# Tuning a nanobody's interface with an NTF2 family protein

The target was a nuclear transport factor 2 (NTF2) family protein from Reichenbachiella sp.

Target sequence: MNINEIAEKLAAYCREGNWSGAQEALYAENAVSLEPAGAPNERTEGLEAIKKKGEDFDKMIEKVHSVKISEPLVADRFFTLTTFMEADFIGMGKITMEEVCVYEVADGKIVKEQFFYTPAPQG

Starting nanobody, numbered sequentially rather than by an antibody scheme: QVQLQESGGGLVQPGGSLRLSCAASGSISSINAMGWYRQAPGKQREPVAISAEGRPPRYAEPVKGRFTISRDNAQNKVYLQMNSLKPEDTAVYYCWLGQLPRIVESWGQGTQVTVSS

Co-folded model of the target and the binder:
């Protein structure tokens, strides 16, 4: 599967709210997930751990109001998209989140995901 | 990884009071909620009280008016003042932290609260 096909499939999974399906279909077993410097769980190694991170995030959601995913942009072995989510979170009410997501592809699989957003200060 | 340390559990008579404390250490996002869950023998773990900055506390119906959650954001501590305790409040009480975005739930080891004469 070439990078353009991977990028389109990932975007399609995300628009359906099916992050776990994307991870199962498109990620390498040894994939790495990076959060911004200073964020908790800055680095997560391995698809099993990435799935667990996603499951734990899903448990925090009481209700999804909106999810919007940009068209992918591809260059070399990388592609990027932006995500927007508006959802009710346990104890925190309605939260709007936006991020830039960058993915690296090798051997027909996603081998790295990296998220960019402003981490909240430790408080 | 965040570590949660509870204290303040114990044995108390019906009608009595206890104050639970929980301290969180480690890297904590400013977008978070802290609170308390409990698990009585033979029952599922259930939410008791949850607090997040800038929002009213949320309470389970059985504890409204009797329990008060408060939080020290500067020290990342959460407290549960439990008044007018009843035998049905007997449970292991767990400190809980939820963080966003991408952050999972964190749980303390639990503290036993027993309401009995």
């Amino acid at each position: 599967m070439n990078i353009n096909e991977i990028a389109e499939k990932l975007a399609a999974y995300c628009r359906e709210g099916n992050w776990s399906g994307a991870q199962e279909a498109l990620y390498a077993e040894n994939a790495v997930s990076l959060e911004p410097a200073g964020a908790p769980n800055e680095r997560t190694e391995g698809l099993e751990a990435i799935k667990k991170k996603g499951e734990d995030f899903d448990k925090m959601i009481e209700k999804v109001h909106s999810v919007k995913i940009s068209e992918p942009l591809v260059a070399d072995r990388f592609f990027t998209l932006t995500t927007f989510m508006e959802a009710d979170f346990i104890g925190m009410g309605k939260i709007t989140m936006e991020e830039v997501c960058v993915y690296e592809v090798a051997d027909g699989k996603i081998v790295k995901e990296q998220f960019f957003y402003t981490p909240a200060p430790q408080g | 990884q965040v570590q949660l340390q509870e204290s303040g559990g114990g044995l108390v008579q019906p009608g009595g009071s206890l104050r639970l404390s929980c301290a969180a250490s480690g890297s904590i996002s400013s977008i978070n909620a802290m609170g308390w869950y409990r698990q009585a023998p033979g029952k599922q773990r259930e939410p008791v009280a949850i607090s997040a900055e800038g929002r009213p506390p949320r309470y389970a119906e059985p504890v409204k008016g009797r329990f008060t959650i408060s939080r020290d954001n500067a020290q990342n501590k959460v407290y549960l003042q439990m008044n007018s305790l009843k035998p049905e409040d007997t449970a292991v009480y767990y400190c809980w932290l939820g963080q966003l975005p991408r952050i999972v739930e964190s749980w303390g080891q639990g503290t036993q609260v027993t309401v009995s004469s």

All structures and changes in binding were computed predictions, and none was measured at the bench.

## The middle of CDR3

The first candidate, p.Ile103Ala, was predicted to bind better than the starting nanobody. With Ile103, the binder could not be placed reliably on the target, so there were no old contacts to compare. With Ala103, it took up a defined position, the new methyl group resting against the target's helical residues Phe57 and Met60. A small nonpolar side chain probably fitted where the bulkier isoleucine could not. This design became the parent, the running best on which further swaps were made.

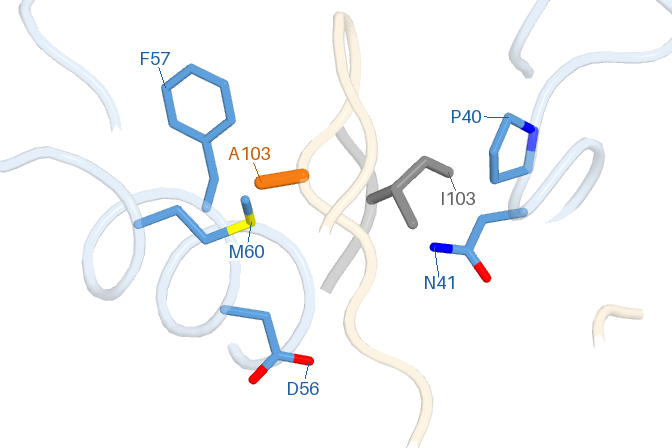
The p.Ile103Ala swap, with the old side chain in gray, the new one in orange and target residues, including Phe57 and Met60, in blue. Only one of the repeated predictions is pictured each time, with dashes for its possible hydrogen bonds; some don't hold up in repeat predictions, and the text doesn't count them.

Nearby, p.Pro101Leu came out far behind the parent in the prediction. The binder's Pro101 had lain against target Met97 and Tyr117, whereas the leucine version had no dependable binding pose. Both side chains are hydrophobic, so the loss may have come from giving up proline's compact ring or its restraint on the loop's backbone. Proline stayed.

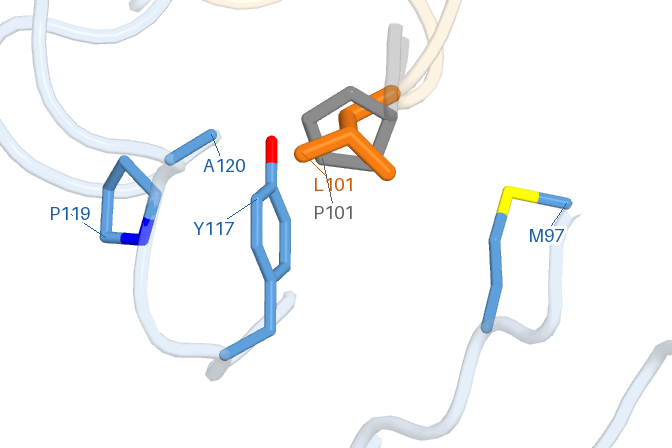
The p.Pro101Leu swap beside target Met97, Tyr117, Pro119 and Ala120.

With p.Val104Thr, predicted binding was essentially unchanged. Threonine met target Pro40 as valine had, and the binder's Arg102 picked up a contact with target Tyr117. Valine and threonine have nearly the same branched shape, which may be why the added hydroxyl was tolerated. The parent kept its valine.

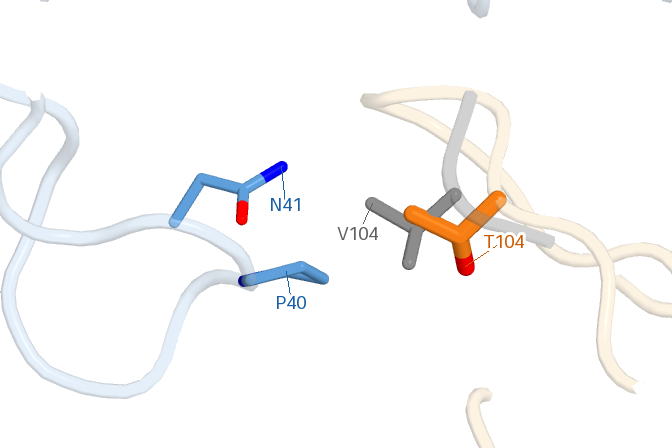
Target Pro40 and Asn41 next to p.Val104Thr.

## CDR1 and CDR2

In CDR1, p.Ile28Val came out about level with the parent in the prediction. Isoleucine had only grazed Pro121, Gln122 and Gly123 in the target's C-terminal tail, and valine still grazed the latter two. Such a peripheral side chain probably had little to lose by being shortened. The swap was not carried forward.

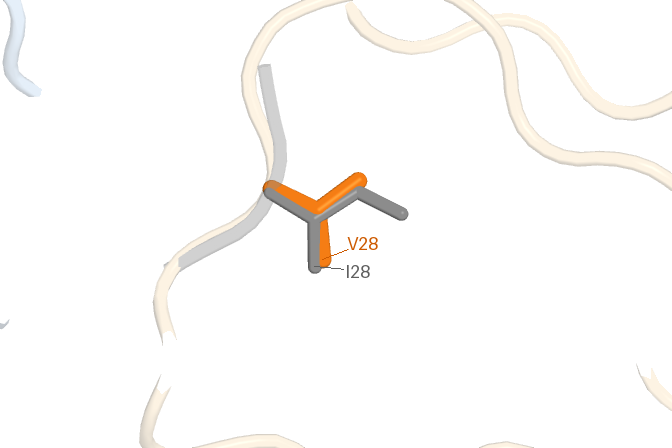
The p.Ile28Val swap, with no target residue near enough to be drawn.

The neighboring swap, p.Ser27Thr, was neither superior nor inferior by the score. Serine had leaned on target Gln122 and formed a hydrogen bond with it, while threonine only brushed that residue. The bond was apparently worth little, as is common where water can take a partner's place. Serine remained.

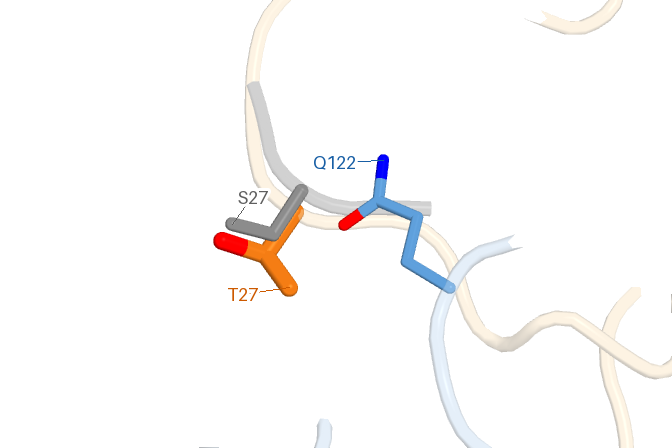
Target Gln122 alongside p.Ser27Thr.

In CDR2, p.Ile50Leu made no appreciable difference to predicted binding. Isoleucine had skimmed the target's loop residues Ile90 and Gly91, and leucine sat more firmly against Gly91. Glycine offers little surface to bury, which may explain why the closer fit earned nothing. The parent was unchanged.

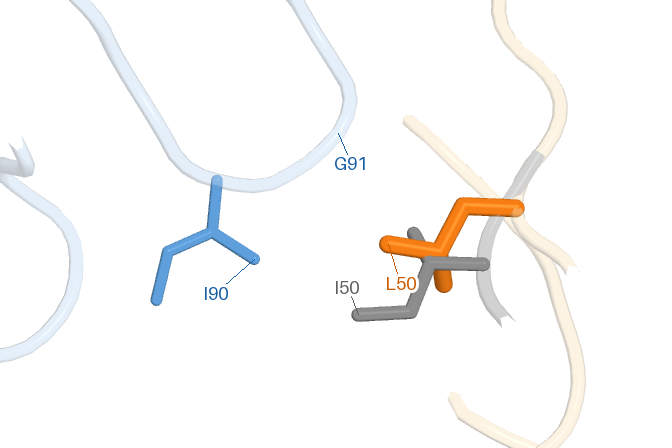
The p.Ile50Leu swap near target Ile90 and Gly91.

The next candidate, p.Ser29Phe in CDR1, was predicted to stabilize the complex. Serine had made only glancing contact with target Ala120 and Pro121. The phenylalanine ring engaged two target loop segments, one through Pro36, Gly38, Ala39 and Pro40, the other through Tyr117, Thr118 and Pro119. Proline and tyrosine rings make good partners for an aromatic side chain, so burying these surfaces was the likely benefit.

The binder also shifted as a whole. Its Trp96, Gln99 and Arg102 gained contacts with target Gly91, Pro40 and Tyr117, respectively, while its Ser27 lost both the hydrogen bond and the packing with target Gln122, and its Ala33 left target Gly91. The new parent carried p.Ser29Phe + p.Ile103Ala.

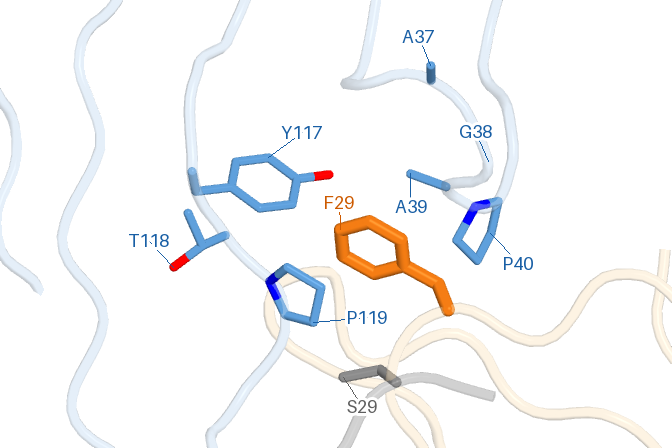
The p.Ser29Phe swap, with the old binder laid onto the new pose, among target Ala37 to Pro40 and Tyr117 to Pro119.

The CDR2 swap p.Arg55Pro was inferior by the score. Arginine had formed hydrogen bonds to the backbone of target Met92 and Lys94 and rested on Gly93 between them. Proline, which cannot donate a hydrogen bond, merely packed against Met92, and losing that grip on the strand probably hurt.

Other contacts moved too. The binder's Arg58 gained a salt bridge to target Glu62, its Leu100 reached target Phe89, and its Trp96 traded target Gly91 for Met60. Meanwhile its Phe29 and Gln99 lost target Thr118 and Pro40, respectively. Arginine was retained.

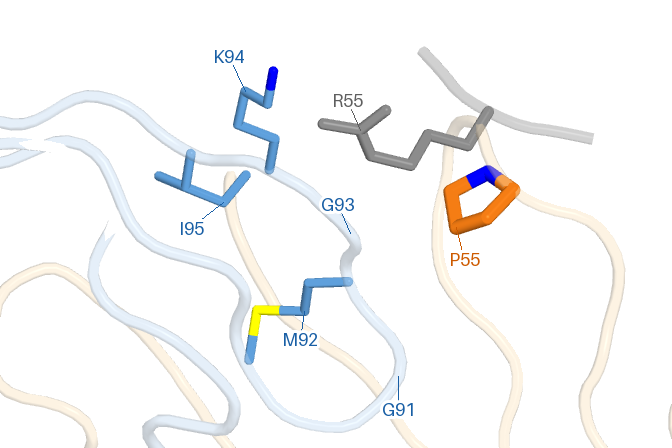
The p.Arg55Pro swap along target residues Gly91 to Ile95.

## CDR3 and CDR1 across the target's face

The candidate carrying p.Gly98Val came out far ahead in the prediction. Glycine, having no side chain, had scarcely reached target Met92. Valine pressed against both Met92 on the target's strand and Met60 on its helix, and probably filled a hydrophobic gap between them. The gain came even though the binder's Phe29, Trp96 and Arg102 lost their respective contacts with target Pro40, Gly91 and Tyr117. Val98 joined Phe29 and Ala103 in the parent.

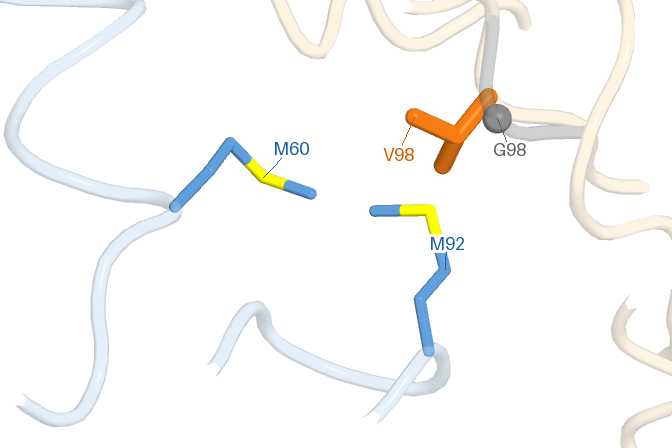
Target Met60 and Met92 around p.Gly98Val.

Against this parent, p.Ser27Asp was predicted to bind worse. Serine and aspartate each made only faint contact with target Gly38, so the contacts did not explain the result. An added negative charge may have been unwelcome near this acidic target. The swap was dropped.

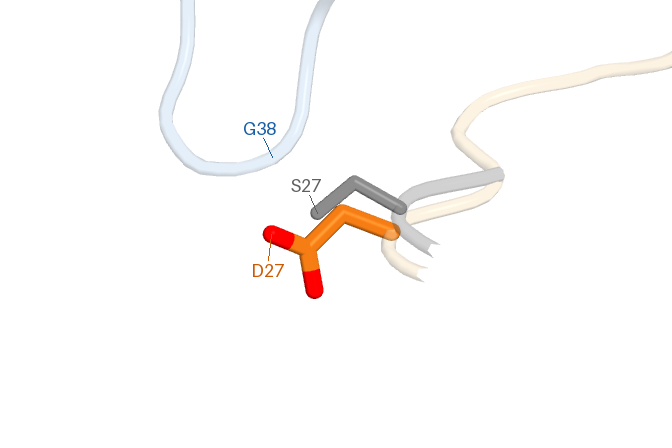
The p.Ser27Asp swap near target Gly38.

In CDR3, p.Ala103Arg was predicted to destabilize the complex severely. Alanine had nestled among target Phe57, Met60 and Phe89, but with arginine no reliable arrangement of the two proteins emerged. A long, charged side chain was probably a poor match for this greasy pocket. Taken with the starting isoleucine, the result suggested a tight limit on size, and alanine stayed.

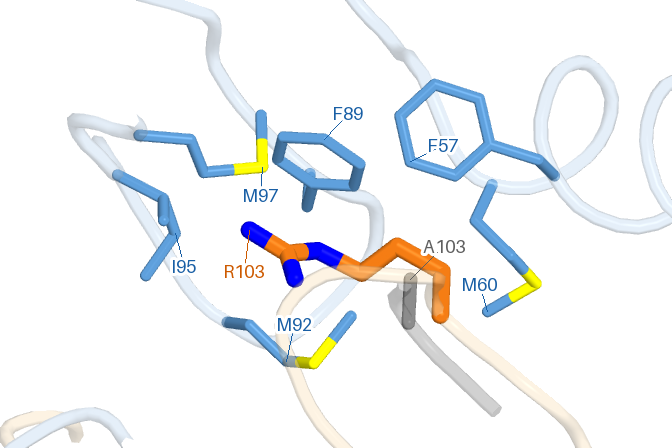
The p.Ala103Arg swap among target residues including Phe57, Met60 and Phe89.

Another candidate, p.Pro101Phe, was far inferior by the score. Phenylalanine kept proline's contacts with target Met97 and Tyr117 and extended to target Glu98 and Glu99. The binder's Phe29 regained target Pro40, while its Ala33 lost target Met92. Reaching further was no help here. As with leucine, the loop probably missed proline's rigidity or compactness, and the swap was discarded.

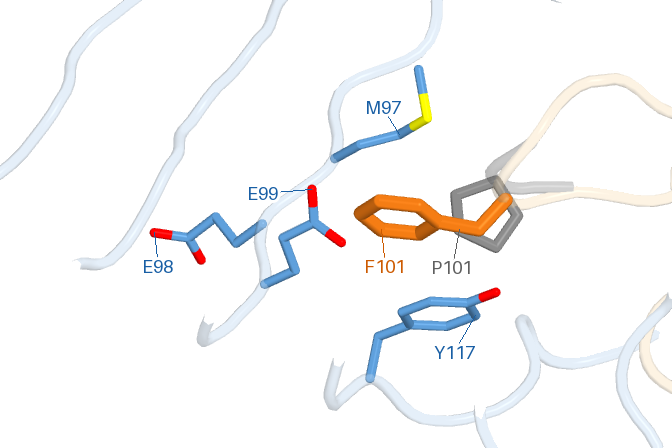
Target Met97, Glu98, Glu99 and Tyr117 around p.Pro101Phe.

Tried again on the current parent, p.Ser27Thr left the prediction about where it was. Threonine settled against target Gly38, which serine had only brushed, but this small extra contact seemed to count for little. It was not adopted.

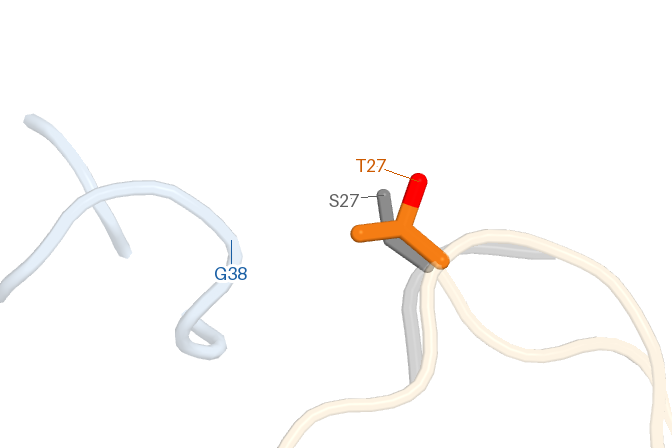
The p.Ser27Thr swap beside target Gly38.

The reversion p.Phe29Ser was predicted to bind far worse. The ring had covered target Gly38, Ala39, Tyr117, Thr118 and Pro119, whereas serine met only target Ala120. The binder's Ser30 and Arg55 also lost their hydrogen bonds to the backbone of target Ala120 and Met92, respectively, and its Asn32 came off Met92, although its Leu100 gained target Phe89. Phe29 thus appeared to steady contacts well beyond its own, and it was kept.

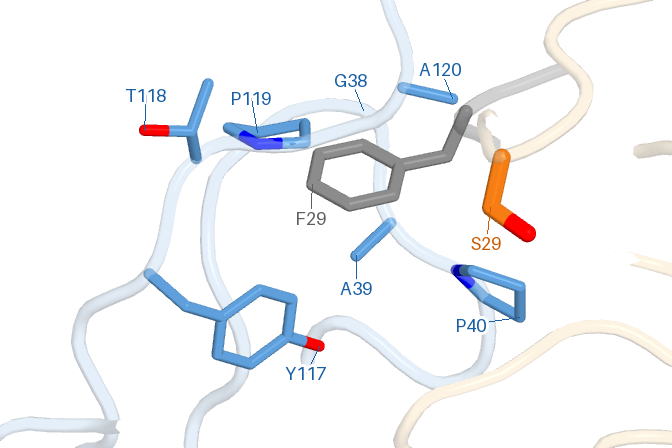
The p.Phe29Ser swap with target Gly38 to Pro40 and Tyr117 to Ala120.

Further along CDR1, p.Asn32Arg came out far behind in the prediction. Asparagine had rested against target Met92, and arginine touched both Met92 and Ile95. At the same time, the binder's Val98 lost target Met60 and its Leu100 lost target Met92. The large, charged newcomer may have crowded CDR3 off this hydrophobic patch. The parent kept asparagine.

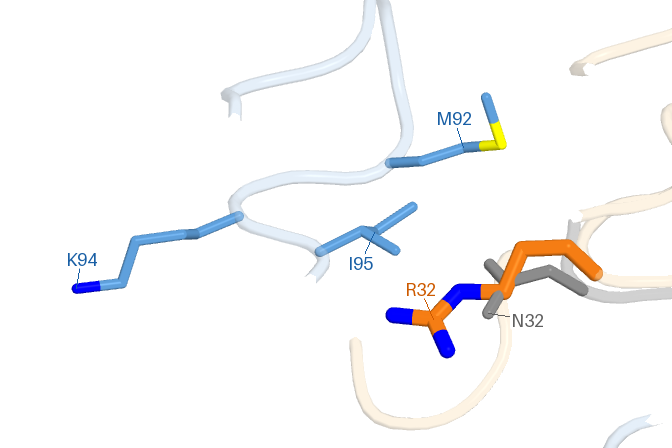
Target Met92, Lys94 and Ile95 near p.Asn32Arg.

## The C-terminal side of CDR3

The swap p.Glu105Ser was predicted to destabilize the complex greatly. Glutamate had lain against target Met60, which the shorter serine hardly reached. New contacts from the binder's Phe29 to target Pro40 and from its Arg102 to target Tyr117 did not compensate. Glutamate's methylene groups may have helped cover the methionine, though that contact alone did not readily explain so large a drop. Glutamate remained.

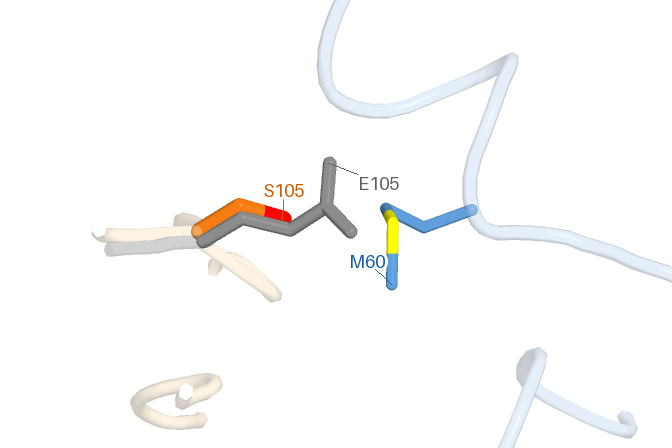
The p.Glu105Ser swap next to target Met60.

One position earlier, p.Val104Leu was predicted to bind worse than the parent. Both side chains sat against target Pro40, and the binder's Phe29 regained that residue too, so the contacts offered no clear cause. Since threonine had been tolerated in an earlier parent, the position may prefer a short side chain that branches close to the backbone. Valine stayed.

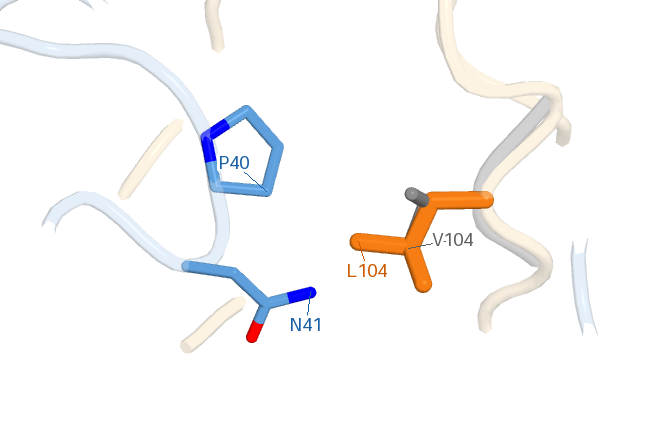
The p.Val104Leu swap with target Pro40 and Asn41.

## The whole interface

The best design overall was p.Ser29Phe + p.Gly98Val + p.Ile103Ala. It was predicted to bind far better than the starting nanobody, with a confidently modelled interface.

Final sequence: QVQLQESGGGLVQPGGSLRLSCAASGSIFSINAMGWYRQAPGKQREPVAISAEGRPPRYAEPVKGRFTISRDNAQNKVYLQMNSLKPEDTAVYYCWLVQLPRAVESWGQGTQVTVSS

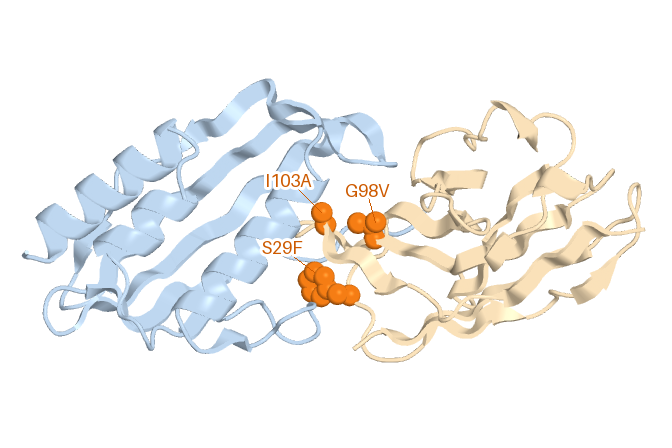
The final complex, with the target in pale blue, the binder in pale orange and the side chains changed by p.Ser29Phe + p.Gly98Val + p.Ile103Ala as orange spheres.

The predictions favored nonpolar side chains sized to their sites. On the binder, that meant a small alanine at 103 against target Phe57, Met60 and Phe89, a valine at 98 between target Met60 and Met92, and an aromatic ring at 29 spanning the target loops around Gly38 and Tyr117.

Around these anchors, they favored keeping the binder's rigid Pro101 on target Met97 and Tyr117, its compact Asn32 on target Met92, its Glu105 alongside target Met60, and a short, branched residue at 104 on target Pro40. Polar support came from the binder's Arg55, which donated a hydrogen bond to the backbone of target Met92. Its Arg102 formed salt bridges with target Glu35 and Glu99, though no swap tested their worth.

Conservative swaps at binder positions 27, 28 and 50 made little predicted difference. The changes to avoid, according to the predictions, were arginine at 32 or 103, a bulky replacement for Pro101, serine at 29 or 105, and isoleucine at 103, along with proline at 55, aspartate at 27 and leucine at 104.